Client: The target is a zinc-ribbon domain containing protein from Betaproteobacteria: MTISIDRSQWCRRSQRTTGHYDEDATEYEGIRCKCRLCTRSFVFTAEEQKNAYEVEKRFVWYLPKHCKECASHRESIEEPTKASRQEEGVSLNPVSC
The starting minibinder is: PPFLPEGVDGDEAERILNRVLENTKTPEEVEAWTAENAKKDGKEEAYSVVMDAAISIIEAEAS

A model of the two together, with the target as the first chain:
């Protein structure tokens, strides 16, 4: 089963860049990532990529920082670090990622 | 597999991309801006990738 790339659904800037895929790529493929919280390897699946890039309009350089389990725990708007709450705790509260 | 070099964070690269696009209008300005800022920040690989993307975006949007 394959998950097709529909570049017309990417955000405008993504359409001008190739991201993780060359210009001729027609299908998403899983990308191995490392969770920043539990340090386990996980896969950003082709289906998840289609949702992120085509539905949520994230830029094609986006990769998740946390595995699915840790992400469900970290859906709060608060960053635990003292560094800053620049994007997630100051204005609107994006609840995902 | 991601095209970003090892050690280049995609979110950080996107932030740099946004800054270069906010401060430049031509490919020549992009090259000058990224060269100056890469030297300041010491993140030459990230700025190189961002430069290529920014030029591609500017050229596409100019049409």
């Amino acid at each position: 089963m394959t998950i097709s790339i529909d570049r017309s659904q990417w955000c405008r800037r993504s359409q001008r860049t190739t991201g993780h895929y060359d210009e001729d790529a027609t299908e998403y493929e899983g990308i191995r990532c490392k969770c920043r919280l539990c340090t386990r390897s996980f896969v950003f699946t082709a289906e998840e990529q289609k949702n992120a890039y085509e539905v949520e309009k994230r830029f094609v350089w986006y990769l998740p920082k946390h595995c699915k389990e840790c992400a469900s725990h970290r859906e709060s708007i608060e960053e635990p670090t003292k560094a800053s709450r620049q994007e997630e705790g100051v204005s609107l509260n994006p609840v995902s990622c | 597999p991601p095209f970003l070099p090892e050690g280049v964070d995609g979110d950080e690269a996107e932030r740099i991309l946004n800054r270069v696009l906010e401060n430049t209008k031509t490919p020549e300005e992009v090259e000058a801006w990224t060269a100056e800022n890469a030297k300041k920040d010491g993140k030459e690989e990230a700025y190189s990738v961002v430069m290529d993307a920014a030029i591609s975006i500017i050229e596409a949007e100019a049409s």

Consultant: All structures, and all verdicts on whether a mutation strengthens, weakens or preserves binding, are computed rather than measured.

Client: What happens with methionine in place of the binder's Glu14, aspartate in place of Asn18 and aspartate in place of Glu45?

Consultant: The combination is computed to be favorable and becomes the parent. In helix 1, Glu14 touches only the target's Phe59, while Met14 also reaches Trp61, Tyr62, Pro94 and Val95. A flexible, nonpolar side chain plausibly suits that hydrophobic patch, though no mutation is isolated. Position 18 trades a hydrogen bond with the target's Arg13 for packing against its Pro94 and Val95, and position 45 makes no lasting contact. The binder shifts, and its Glu61 gains a salt bridge to that arginine.

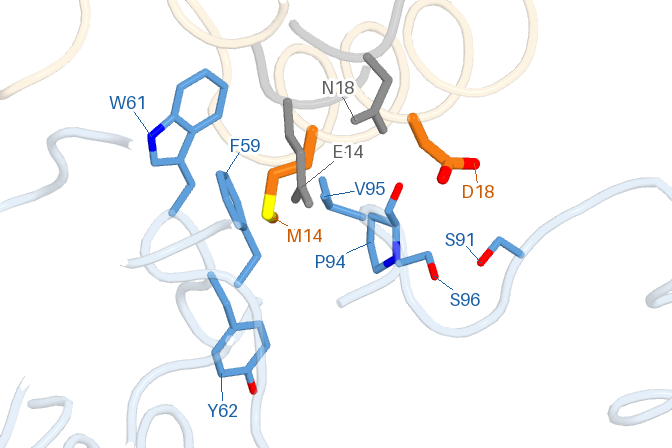
Methionine in place of Glu14 and aspartate in place of Asn18, with old side chains gray, new ones orange and target residues, including Phe59, Trp61 and Val95, blue. These views use one predicted model apiece and draw its polar contacts as dashes; some don't hold up in repeat predictions, and the text doesn't count them.

Client: And asparagine in place of Pro2, with threonine in place of Asp52?

Consultant: This pair is computed to be favorable and is carried forward. The contacts hardly explain why: Asn2, in the N-terminal loop, only grazes the target's His20, and neither Pro2 nor either residue at 52 makes steady contact.

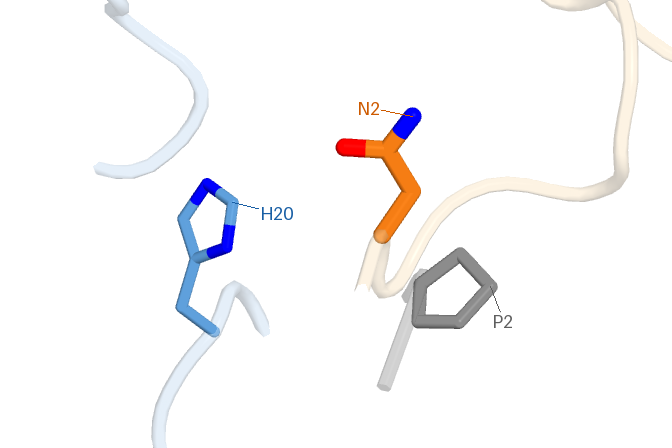
Asparagine in place of Pro2, beside the target's His20.

Client: Phenylalanine in place of Ala13?

Consultant: It is computed to be strongly unfavorable. The binder's Ala13, in helix 1, rests against the target's Trp61, and the variant has no reliable placement. There is probably too little room for a ring.

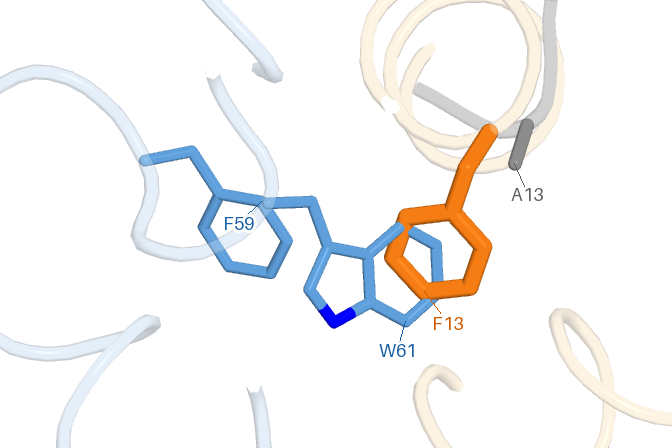
Phenylalanine in place of Ala13, overlaid on the parent's pose by the target's Phe59 and Trp61.

Client: Glutamine in place of Leu21?

Consultant: That mutation is computed to be highly unfavorable. Leu21 packs against the target's Arg13, and glutamine hydrogen-bonds to it instead. The binder shifts, and its Phe3 loses the target's Gly19 and Trp61, although its Leu4 picks up the tryptophan. The new bond apparently cannot repay the disturbed packing.

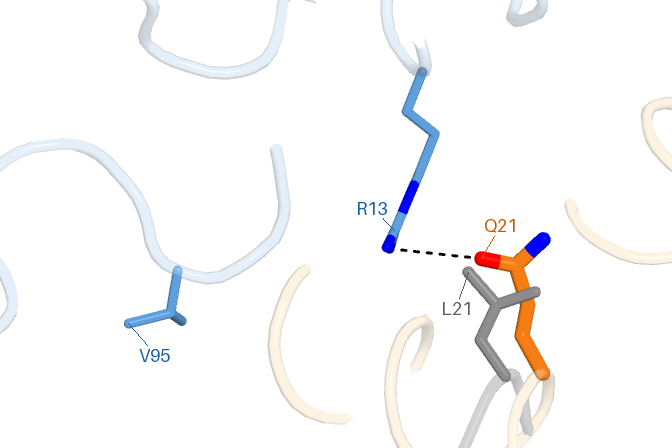
Glutamine in place of Leu21, near the target's Arg13 and Val95.

Client: Proline in place of the binder's Glu61?

Consultant: Proline is computed to be very unfavorable. The salt bridge from the end of helix 3 to the target's Arg13 disappears, and proline merely brushes its Arg16. The binder's Asp18 takes over the bridge, but Ile57 loses its packing on Arg13. Both the missing charge and proline's tendency to disrupt helices may matter.

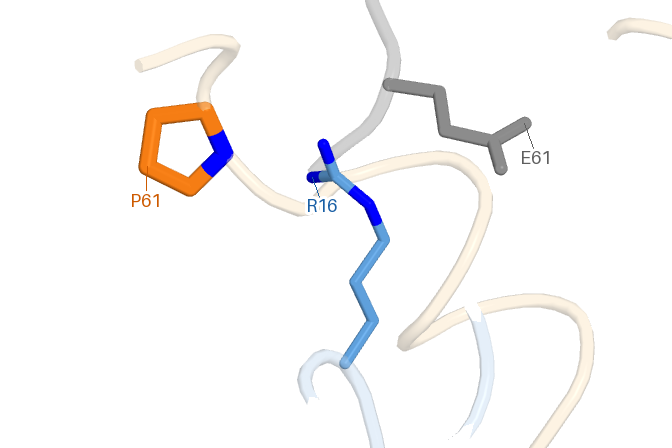
Proline in place of Glu61, near the target's Arg16, with the parent overlaid on the new pose.

Client: Lysine in place of Phe3?

Consultant: This one is computed to be favorable, giving a new parent. Phe3 lies against the target's Gly19, His20 and Trp61, whereas Lys3 packs against His20 and Tyr21 and makes a backbone hydrogen bond to Thr18. As the binder shifts, its Leu4 settles on that tryptophan and pairs backbones with the target's Gly19. This closer fit between loops seems to outweigh the loosening of Leu21 and a lost hydrogen bond from the binder's Ser56 to the target's Arg16 backbone.

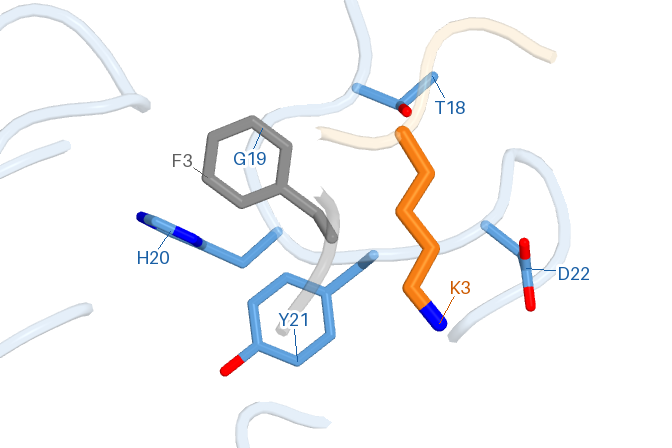
Lysine in place of Phe3, along the target's Thr18 to Asp22, with the preceding parent overlaid on the new pose.

Client: Tyrosine in place of Ala13?

Consultant: Like phenylalanine, it is computed to be strongly unfavorable, leaving the binding mode uncertain. Again, a ring probably crowds the target's Trp61 where a methyl group fits.

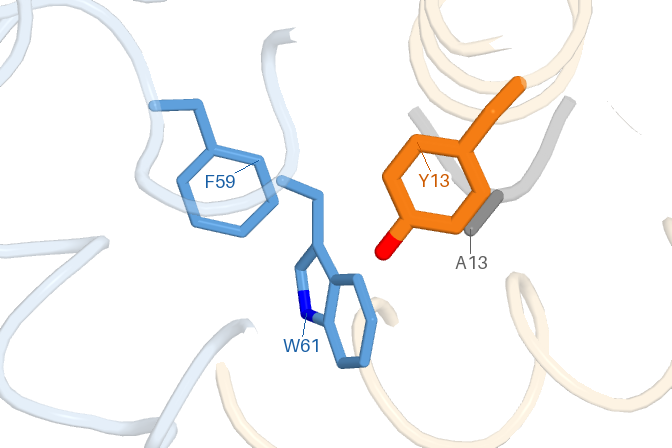
Tyrosine in place of Ala13, by the target's Phe59 and Trp61.

Client: What about phenylalanine in place of Ala13, leucine in place of Asp18 and tyrosine in place of Ala53?

Consultant: Together they are computed to be highly unfavorable, with no dependable pose. In the parent, both alanines touch the target's Trp61 and Asp18 touches its Pro94. Phe13 alone is similarly costly in the earlier variant, so the other mutations cannot be judged.

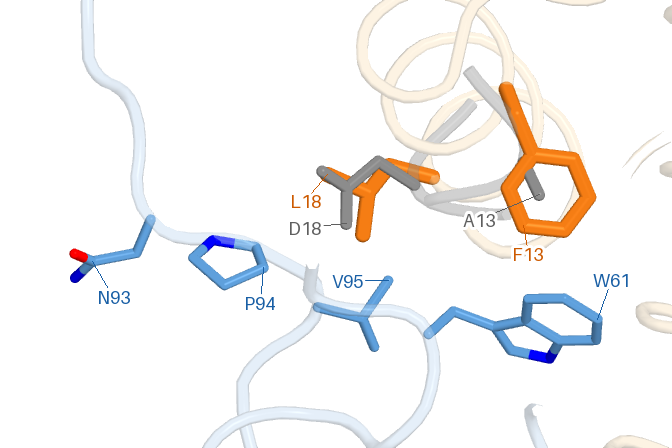
Leucine in place of Asp18 and phenylalanine in place of Ala13, near the target's Trp61, Pro94 and Val95.

Client: Arginine in place of Leu4?

Consultant: The exchange is computed to be very unfavorable. Arginine lies against the target's His20 and Leu63, giving up leucine's packing on Trp61 and backbone bond with Gly19. The binder's Lys3 also loses its bond to the target's Thr18. A nonpolar anchor here seems to keep the loop aligned.

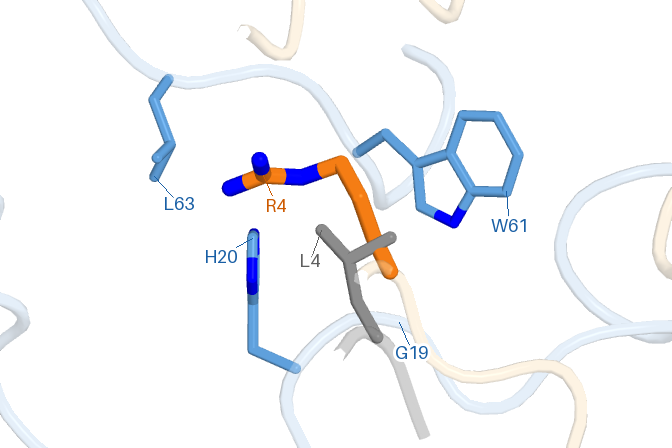
Arginine in place of Leu4, among the target's Gly19, His20, Trp61 and Leu63.

Client: Valine in place of Leu4, leucine in place of Ala13 and tyrosine in place of Ala60?

Consultant: The set is computed to be unfavorable, though less severely. Val4 retains the target's Gly19 and Trp61, Leu13 still meets that tryptophan, and Tyr60 still meets the target's Arg16. The binder's Lys3 even gains a salt bridge to the target's Asp22, so the contacts leave the decline unexplained.

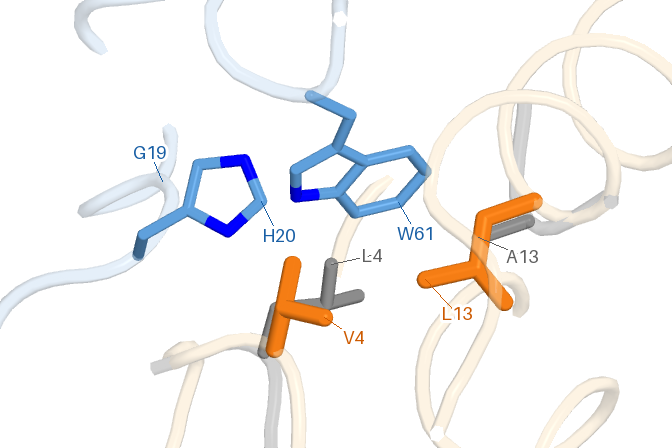
Valine in place of Leu4 and leucine in place of Ala13, by the target's Gly19, His20 and Trp61.

Client: Asparagine in place of Lys3, phenylalanine in place of Leu4 and valine in place of Ala13?

Consultant: This variant is computed to be strongly unfavorable and cannot be placed with confidence. It alters the binder's hold on the target's Thr18–Tyr21 loop and on Trp61 at once, so the cause is unclear.

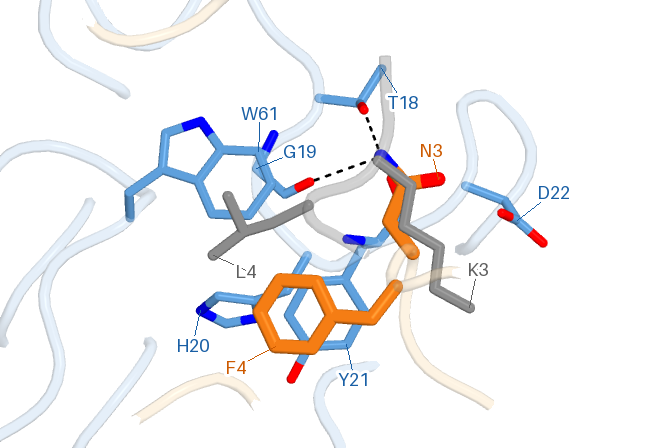
Asparagine in place of Lys3 and phenylalanine in place of Leu4, near the target's Thr18 to Asp22 and Trp61.

Client: Tyrosine in place of Leu21?

Consultant: By a wide margin, it is computed to be unfavorable. Leucine now only skims the target's Arg13, while tyrosine reaches its Pro94 and Val95. The binder's Met14 loses that valine, suggesting that the ring displaces a better contact.

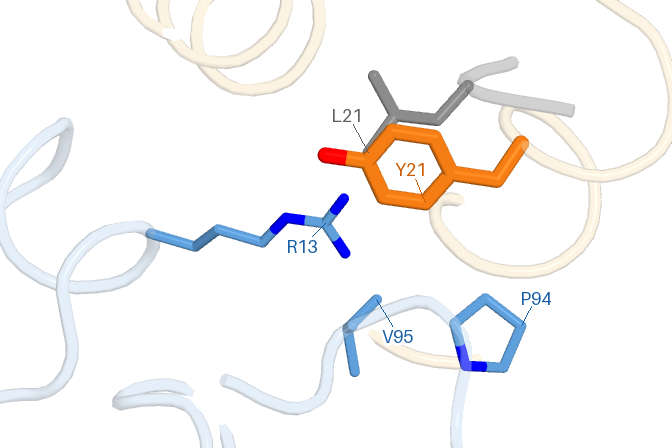
Tyrosine in place of Leu21, near the target's Arg13, Pro94 and Val95.

Client: Tyrosine in place of Lys3 and tyrosine in place of Leu17?

Consultant: The pair is computed to be highly unfavorable, and no clear pose emerges. The parent's Leu17 nestles among the target's Phe59, Trp61 and Val95, where tyrosine may be too bulky, but disturbing the loop contacts of Lys3 could also be responsible.

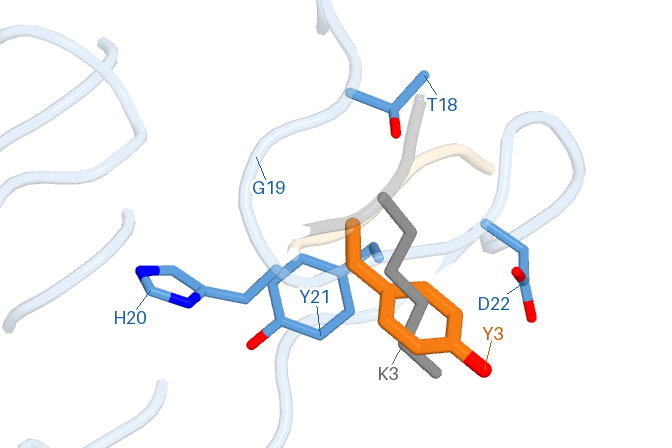
Tyrosine in place of Lys3, overlaid on the parent's pose along the target's Thr18 to Asp22.

Client: Alanine in place of Asp18, with lysine in place of Glu61?

Consultant: These are computed to be very unfavorable, with the binder's placement uncertain. Asp18 touches the target's Pro94 in the parent, and Glu61 pairs with its Arg13. Lysine could repel that arginine, although its effect is not isolated.

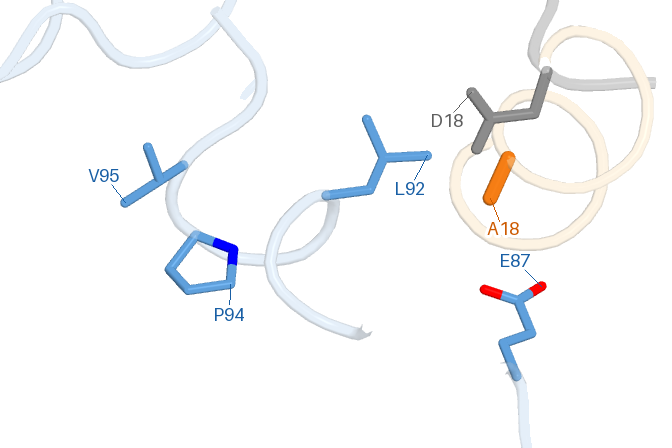
Alanine in place of Asp18, near the target's Pro94 and Val95.

Client: Glutamine in place of Asn2 and methionine in place of Ile57?

Consultant: Despite their similar chemistry, they are computed to be strongly unfavorable. In this parent, Asn2 makes a backbone hydrogen bond to the target's Thr17, which glutamine scarcely reaches. Met57 keeps isoleucine's contacts with the target's Arg13 and Arg16 and adds Phe59. The lost bond may contribute, but hardly explains so large a drop.

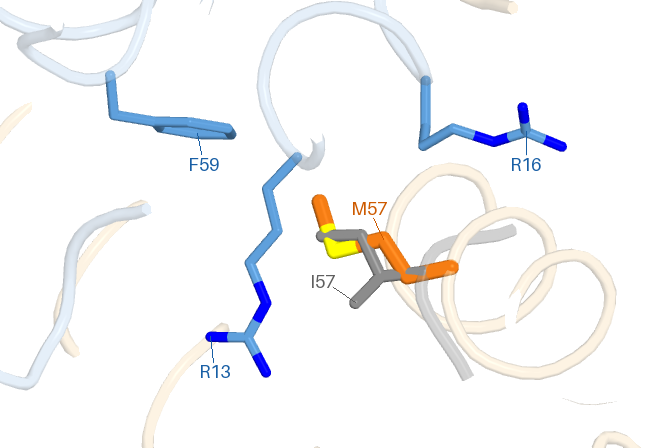
Methionine in place of Ile57, by the target's Arg13, Arg16 and Phe59.

Client: Aspartate in place of Asn2, tyrosine in place of Leu21 and serine in place of Ala60?

Consultant: All together, they are computed to be highly unfavorable. Position 2 moves its backbone bond from the target's Thr17 to Thr18, and Ser60 stays against its Arg16. Tyr21 again touches the target's Val95 while Met14 loses it, which may suffice to explain the result.

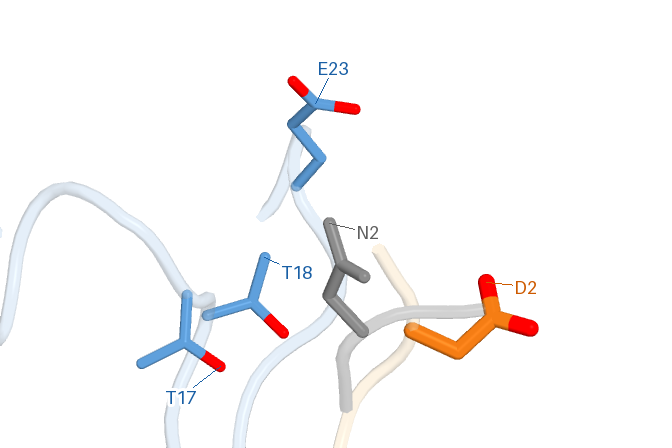
Aspartate in place of Asn2, near the target's Thr17 and Thr18.

Client: Isoleucine in place of Ala13 and leucine in place of Met14?

Consultant: This pairing is computed to be very unfavorable and yields no trustworthy pose. Isoleucine may crowd the target's Trp61, or leucine may lack methionine's reach across its Phe59, Trp61, Tyr62 and Val95.

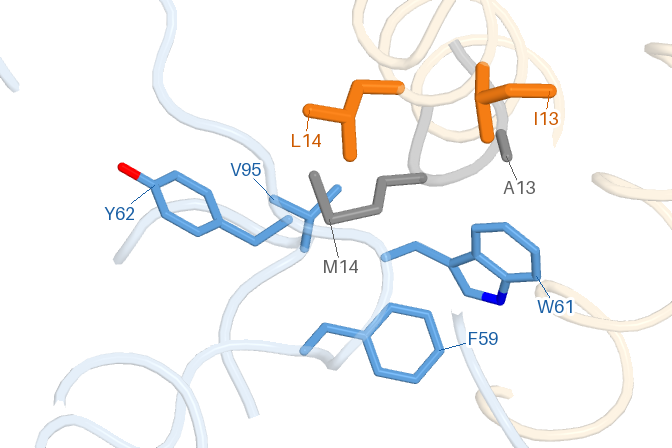
Leucine in place of Met14 and isoleucine in place of Ala13, by the target's Phe59, Trp61, Tyr62 and Val95.

Client: Which design is best overall?

Consultant: The parent carrying Asn2, Lys3, Met14, Asp18, Asp45 and Thr52 is computed to be far more favorable than the start, with a confidently predicted interface. Its sequence is: PNKLPEGVDGDEAMRILDRVLENTKTPEEVEAWTAENAKKDGKEDAYSVVMTAAISIIEAEAS

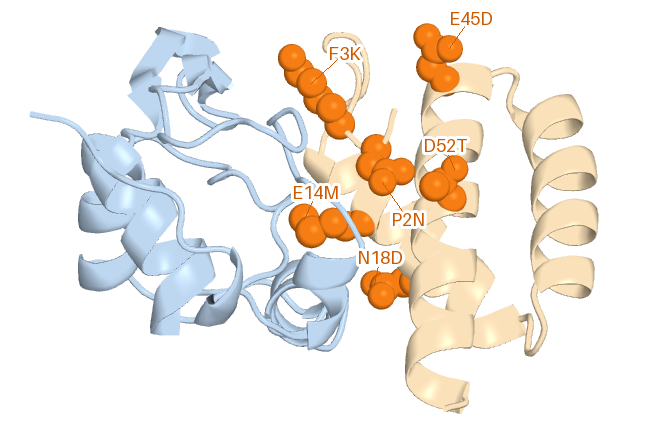
The final complex, with the target pale blue, the binder pale orange and side chains that differ from the start as orange spheres.

Client: What does this target want from a binder?

Consultant: The predictions favor a close, nonpolar fit around the target's Trp61, supplied by the binder's Leu4, Ala13, Leu17, Val50 and Ala53, with flexible Met14 spanning the adjoining hydrophobic patch. They favor Asn2, Lys3 and Leu4 making backbone hydrogen bonds along the target's Thr17–Gly19. The target's Arg13 and Arg16 are met by the binder's Ser56, Ile57, Ala60 and acidic Glu61, and its Arg36 by the binder's Asp9 and Asp11. On the binder, the predictions argue against aromatic rings at 13, arginine at 4, glutamine or tyrosine at 21, and proline at 61. Every variant enlarging Ala13 fares worse, so alanine is the safest predicted choice there.